# Nanobody substitutions against a Sphingopyxis DUF1579 protein

The target was a DUF1579 domain-containing protein from Sphingopyxis.

Target sequence: MGGGGLIAPATPAESPSLAAWHGSWSGAGEAFGKPATATLEIAPGEGGATSLAYRLSIDGTPPVHYSAEADYGLDTKGRVSGKWTDSYGRTRPVSGGIEGPVWWTHWGSADVEIGRSTYALDTDGTLTVSDSVLQADGGWRVFAVLHYRRNKG

Starting nanobody, numbered sequentially like the target: QVQLVESGGGSVQAGGSLRLSCAASGRTFIIGSMAWFRQAPGKERENVAVISKFSGRTYYAESVKGRFTISRDNAKNTVYLQMNSLKPEDTAVYYCAALVLPSFGSRPPSDYNYWGQGTQVTVSS

This is the structural model for those sequences.
């Protein structure tokens, strides 16, 4: 009986994924020039999608509250697509990608507003989310930056 | 809470010009875009122009492109609608409206969070 064993298959090559961003996150920073706090819940969704639930509180008397939910698909080349539905009943298509520890998205309409968000993971376990709009002169203007840590649990 | 107050309406002969103003007050930091709508008698309210408070990008309805210009003065929390080459079909009540937070351009009236009381524009032939 001849028999070398078959060479074990290599572990599958890693596909791009949003798994590194999964978690329950609490954050603080600024939005629209005011102090703000937020939570993000980022989790596996149906059919290999990623779900996101966002809750924002912008300082004020009373505070301004905003929430949104999104579902994101991801292809084998790391391209992201999805939609963002907010507490004002607005739905925005979203596209984006992943580059190393940064997950980015573009949202909005070329007619009036184009926006961008980045979800950057730091080596110390924090997540920085930065939101910007494209100005008429072609520059980006940041309107919110929040820094998150994973909740214990 | 945001309050919007329009001014500058009136009567003008066809071919003339008017400039509308919309002053925002209250929690203006949450405004992402401001828009002008108009409503003629018996017609639905229609979007005329939009400007982003943050980016300065603009949108215009086809019926007013080249004749109307929306602009902003962020220090005064005011947007303007310069209406040139006015036609009788521009006769309407003009409303200022605001969308909170960064927002899409041309949207139906039901998406807008705050509204002014309106100002009458009448263009006679």

All structures, and every verdict on whether binding rose, fell or held, came from computation rather than measurement.

## CDR2 and the middle of CDR3

The first variant changed the nanobody's F to W at position 54, R to G at 57 and V to G at 100. F54 had rested against target F32, R57 had hydrogen-bonded to the A110 backbone and touched A136, and V100 had met Y88 while its backbone bonded to R90. The variant ranked far worse than the start, with no reliable binding pose. Two glycines removed contacting side chains and may have loosened both loops.

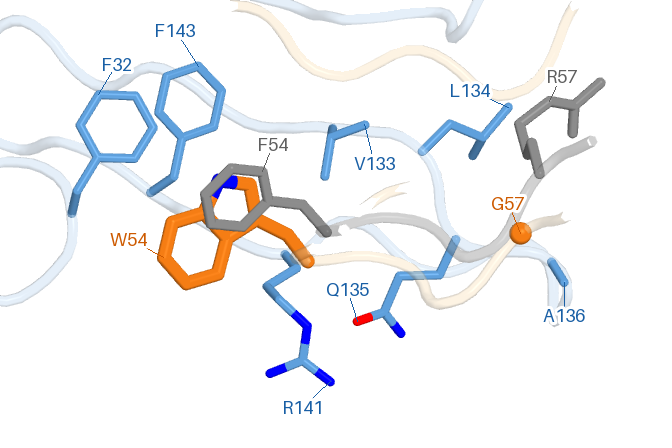
F to W at 54 and R to G at 57 near target F32, A136 and F143, with old side chains gray, new ones orange and target residues blue. In every panel, a dashed line is a polar contact in that particular model; a bond that most other predictions lack is treated as absent in the text.

Next came S to T at position 55, L to G at 99 and L to D at 101. S55 had touched target Q135 and shared a backbone hydrogen bond with A136, L99 had grazed R90, and L101 had lain against F32 and Y66. This too ranked far worse and could not be placed with confidence. An aspartate may have been costly to bury beside those aromatic rings.

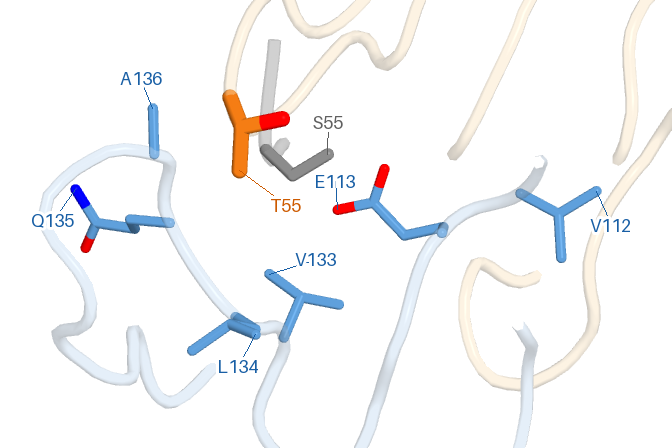
S to T at 55 near target E113, Q135 and A136.

Another variant combined S to N at position 55, L to Y at 99 and G to F at 105. Unlike S55 by target A136 and L99 near R90, G105 had had no consistent partner. The ranking was far worse, and the pose uncertain. All three side chains grew, so crowding was one possibility.

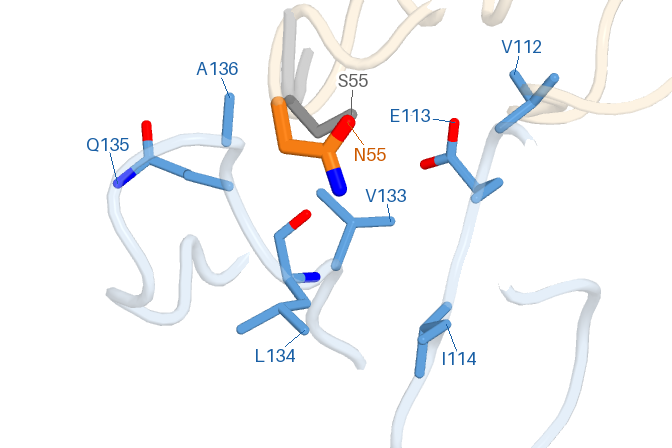
S to N at 55, overlaid on the earlier pose near target Q135 and A136.

I to L at position 30, in CDR1, was tested with S to G at 55 and V to F at 100. The old residues had contacted target V64, Q135 and A136, and Y88 and R90, respectively. The combination ranked far worse, without a dependable pose. Phenylalanine may have been too bulky beside Y88, although its effect was not isolated.

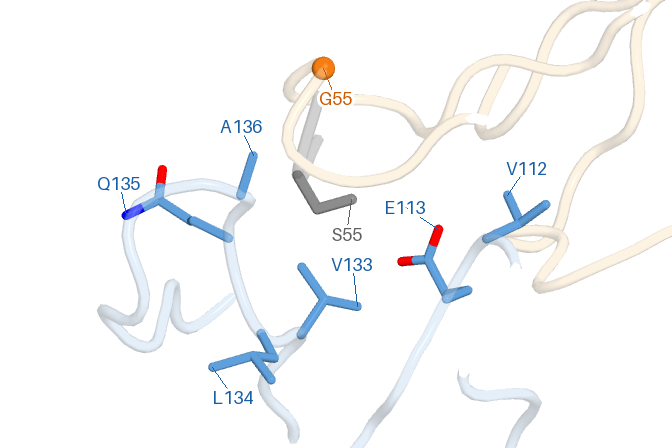
S to G at 55, overlaid on the earlier pose near target Q135 and A136.

The next substitutions were R to S at position 57, V to P at 100 and S to N at 103. R57 and V100 had hydrogen-bonded to target A110 and R90, while S103 had only skimmed R90, R92 and E113. This variant ranked worse, and its placement was unresolved. Serine probably lacked arginine's reach, and proline may have reshaped the CDR3 backbone.

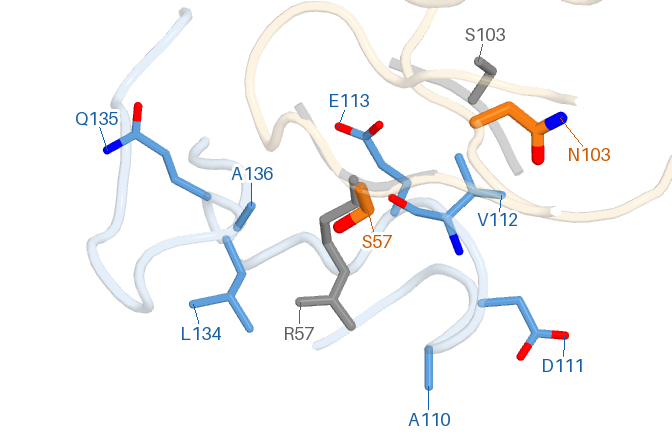
R to S at 57 and S to N at 103, overlaid on the earlier pose near target A110, E113 and A136.

G to K at position 56 accompanied R to I at 57 and L to E at 101. G56 had brushed target A136, R57 had bonded to A110, and L101 had met F32 and Y66. The result ranked far worse, with no trustworthy complex. Isoleucine could not supply a side-chain hydrogen bond, and glutamate, like aspartate earlier, may have suited the aromatic patch poorly.

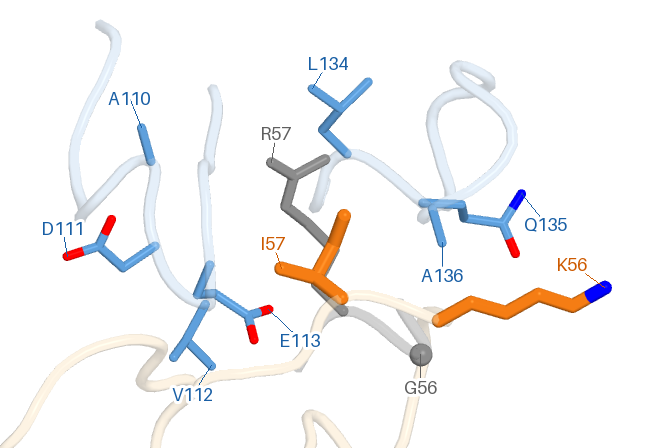
R to I at 57 and G to K at 56, overlaid on the earlier pose near target A110 and A136.

A further variant carried I to F at position 30, S to W at 55 and L to I at 101, replacing residues that had faced target V64, Q135 and A136, and F32 and Y66. It ranked far worse and gave no clear pose. Tryptophan may not have fitted where the two backbones approached each other.

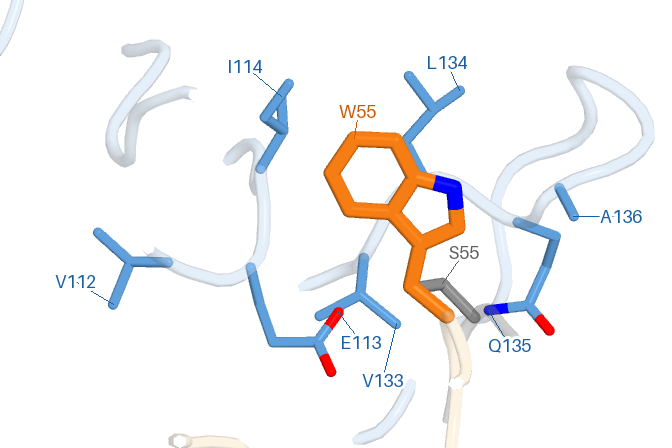
S to W at 55 near target V133, Q135 and A136.

F to I at position 54 was then joined by L to G at 101 and F to G at 104. F54 and L101 had both leaned on target F32, L101 also on Y66, and F104 had scarcely reached V112. This variant ranked far better and became the current lead, with all three substitutions carried forward.

I54 contacted target F32, V133 and F143. G101 only grazed F32, while G104 formed a backbone hydrogen bond with target G108. Nanobody S103 gained a hydrogen bond to E113 and nanobody D111 met R90, although S55 lost its backbone bond to A136. Smaller side chains and flexible glycines may together have let the loops settle more closely.

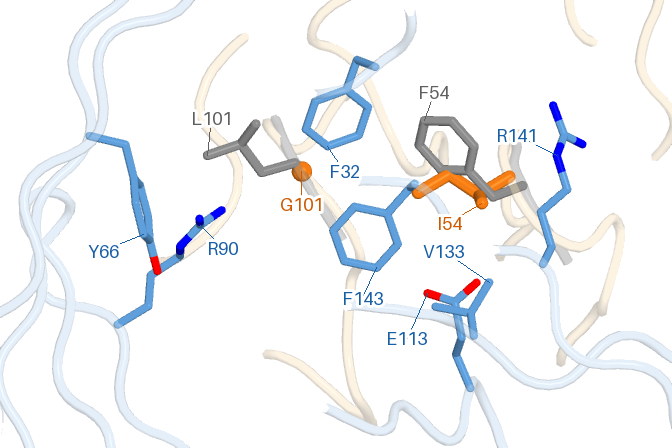
F to I at 54 and L to G at 101 near target F32, Y66, V133 and F143.

## Around target E113 and W107

The current lead received S to L at position 55, V to L at 100 and P to D at 102. In it, S55 had hydrogen-bonded to target E113 and touched V133, V100 had met Y88 and R90, and P102 had lain against W107 and F143 with a backbone bond to R92. The variant ranked far worse, and no credible pose emerged. Losing the serine hydroxyl and placing a charge among aromatic rings were both plausible costs.

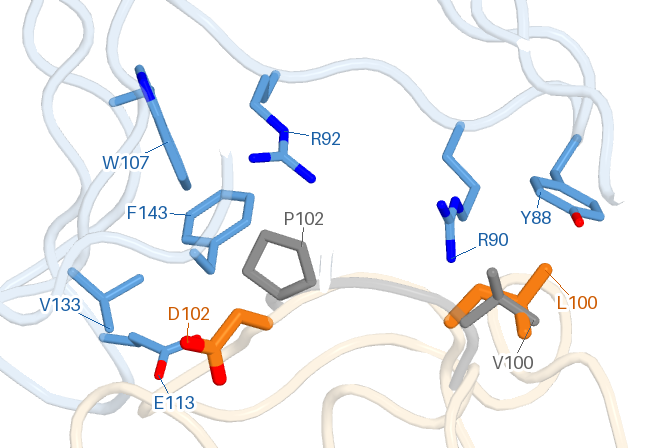
P to D at 102 and V to L at 100, overlaid on the earlier pose near target Y88, W107 and F143.

R to S at position 27 was combined with S to T at 52 and S to R at 103. R27 had touched target P62 and bonded to its backbone, and both serines had hydrogen-bonded to E113. The variant ranked worse than the current lead. S27 only skimmed P62 and V64, T52 touched E113 without bonding, and R103 lay against W84 and W107. Nanobody I54 gained contact with R141, but nanobody D111 left R90. The lost hydrogen bonds may have outweighed the new packing.

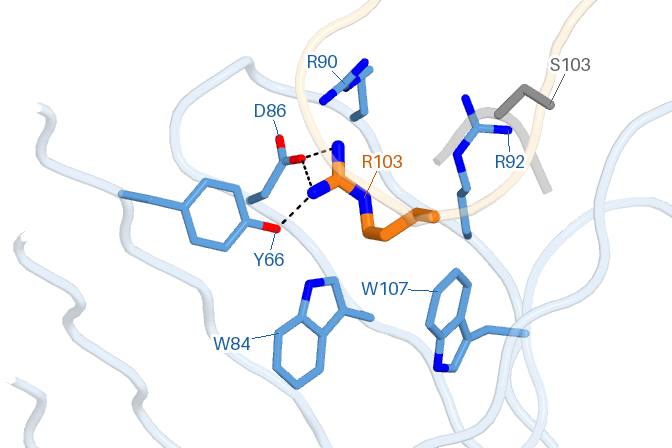
S to R at 103 near target W84 and W107, with the old binder overlaid on the new pose.

The following variant made S to R at position 52, R to Y at 57 and S to K at 103. The serines had bonded to target E113, and R57 had engaged A110 and A136. It ranked far worse, with its position on the target undetermined. Although the new basic residues could in principle have paired with E113, the bulkier CDR2 may not have fitted.

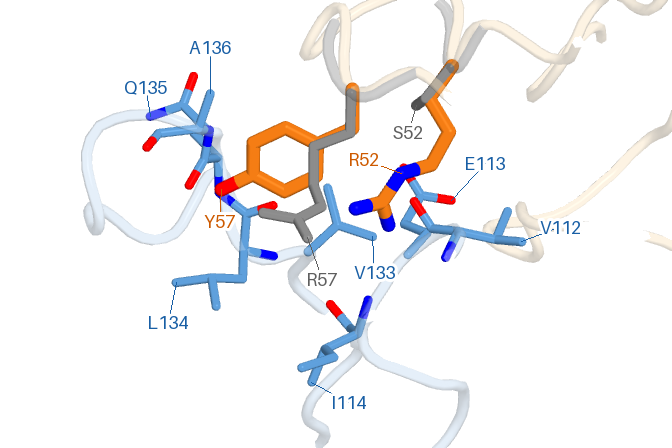
R to Y at 57 and S to R at 52, overlaid on the earlier pose near target E113 and A136.

Within CDR3, P to I at position 102 came with S to K at 103 and P to E at 109. P102 had contacted target W107, F143 and R92, S103 had bonded to E113, and P109 had had no regular partner. This variant ranked better, and all three substitutions passed into the current lead.

I102 rested against target F32 and Y66, which L101 had once covered, and its backbone bonded to R90. K103 ran along W84 and W107, hydrogen-bonded to S117, formed a salt bridge with D131 and made a backbone bond to R92. Lysine seemed well suited here, with its hydrocarbon stem against the rings and its charged tip at polar partners. Its poor showing in the preceding variant may therefore have reflected the accompanying CDR2 changes.

E109 made no lasting contact. Nanobody V50 gained target V112 as Y59 lost it, nanobody R107 met target D111, and nanobody D111 formed a salt bridge with R92. No single substitution could be credited.

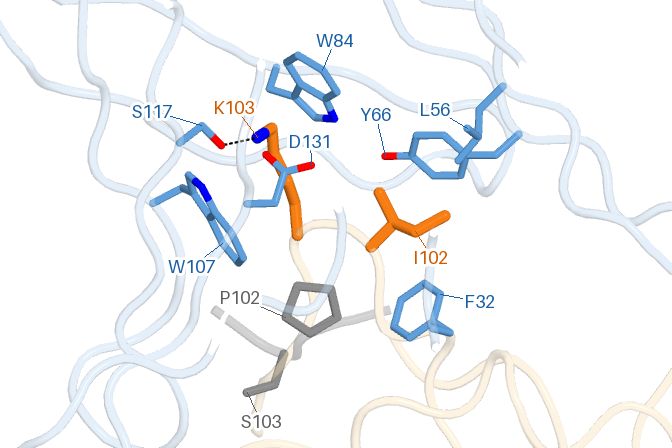
P to I at 102 and S to K at 103 near target Y66, W84, W107 and D131, with the old binder overlaid on the new pose.

## Near target R90 and V64

K to R at position 53, L to I at 99 and N to D at 113 were tested next. K53 had had no steady partner, L99 had brushed target R90 and R92, and N113 had touched Y88. The variant ranked far worse than the current lead and lacked a convincing pose. These sparse contacts did not explain so large a drop from conservative changes.

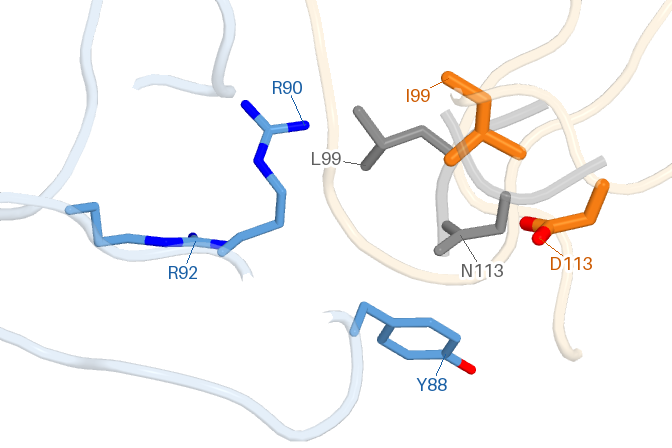
N to D at 113 and L to I at 99 near target Y88, R90 and R92.

I to L at position 102 was paired with K to S at 103 and G to F at 104. I102 had met target F32, Y66 and R90, K103 had reached past the tryptophans to S117 and D131, and G104 had grazed R92, W107, G108 and E113. The ranking was far worse.

The pose shifted: L102 contacted target F32, W107, E113 and F143, S103 bonded to R90, and F104 touched V112 and bonded backbone to backbone with target D111. CDR2 lost contacts with V112, V133 and F143, and nanobody R107 approached the like-charged R90. The new contacts apparently could not make up for these changes and the missing lysine.

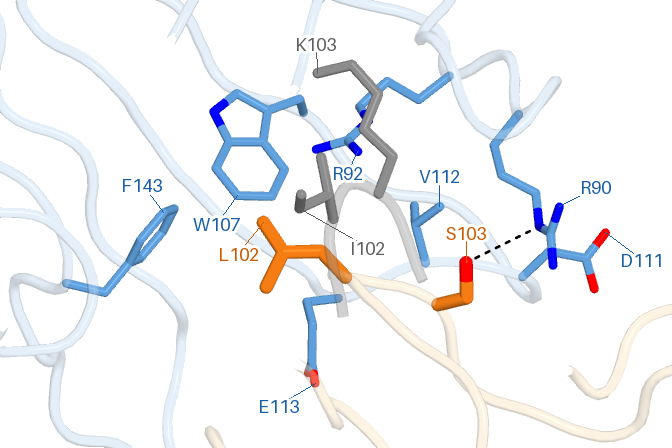
I to L at 102 and K to S at 103 near target R90, W107 and F143, with the old binder overlaid on the new pose.

Another variant introduced R to S at position 27, G to A at 101 and I to E at 102. R27 had engaged target P62 and V64, G101 had skimmed F32 and F143, and I102 had met F32, Y66 and R90. It ranked far worse.

S27 merely brushed target V64, while A101 rested against F32. E102 touched Y66 and R90 and formed a salt bridge with R92, but sat near the negatively charged D86. Nanobody S55 lost E113 and V133, and V100 lost its bond to R90. Repulsion and burial of the charge may have offset the salt bridge.

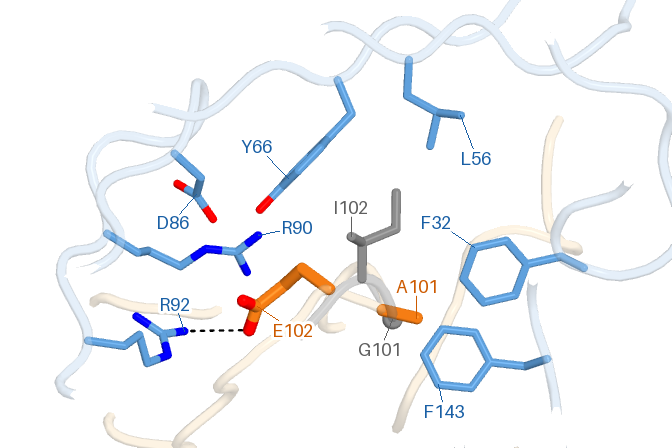
I to E at 102 and G to A at 101 near target F32, Y66, D86 and R92.

F to V at position 29 was tried with I to R at 30 and V to Y at 100. F29 had contacted target K34, I58 and V64, I30 had shared V64, and V100 had met Y88 and R90. The variant ranked far worse, without a well-defined pose. Shrinking one CDR1 side chain and charging the other probably disturbed a largely hydrophobic contact.

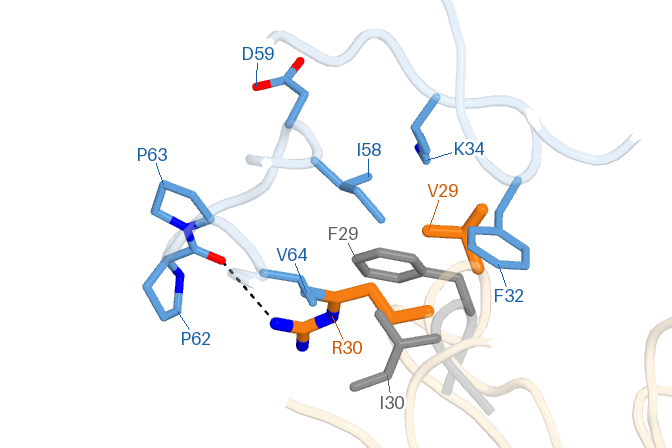
F to V at 29 and I to R at 30 near target K34, I58 and V64.

## What the target favors

The best design carried I54, G101, I102, K103, G104 and E109. It ranked far better than the start, and its interface was predicted with confidence.

Final sequence: QVQLVESGGGSVQAGGSLRLSCAASGRTFIIGSMAWFRQAPGKERENVAVISKISGRTYYAESVKGRFTISRDNAKNTVYLQMNSLKPEDTAVYYCAALVGIKGGSRPESDYNYWGQGTQVTVSS

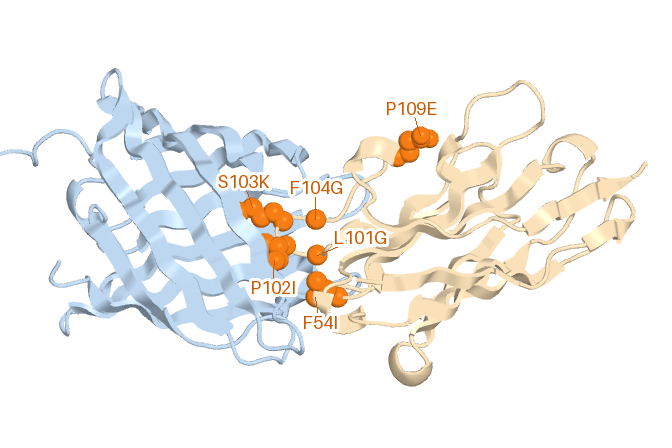
The whole final complex, with the target pale blue, the binder pale orange and side chains that differ from the start as orange spheres.

Because substitutions always came in groups, preferences at single positions remained inferences. In CDR3, the predictions favored valine at 100 beside target Y88, glycines at 101 and 104, isoleucine at 102 against F32 and Y66, and lysine at 103 running along W84 and W107 to S117 and D131. Nanobody D111 added a salt bridge to R92.

In CDR2, they favored isoleucine at 54 among target F32, V133 and F143, small serines at 52 and 55 bonding to E113, and arginine at 57 reaching the backbone at V112. In CDR1, they favored arginine at 27 by target P62 and hydrophobic residues at 29 and 30 over V64.

The predictions argued against acidic residues at 101 or 102 and added bulk at 52 or 55. Every variant that replaced nanobody R27, I30, S52, S55, R57, L99 or V100 ranked worse or far worse, making those residues the safest to keep.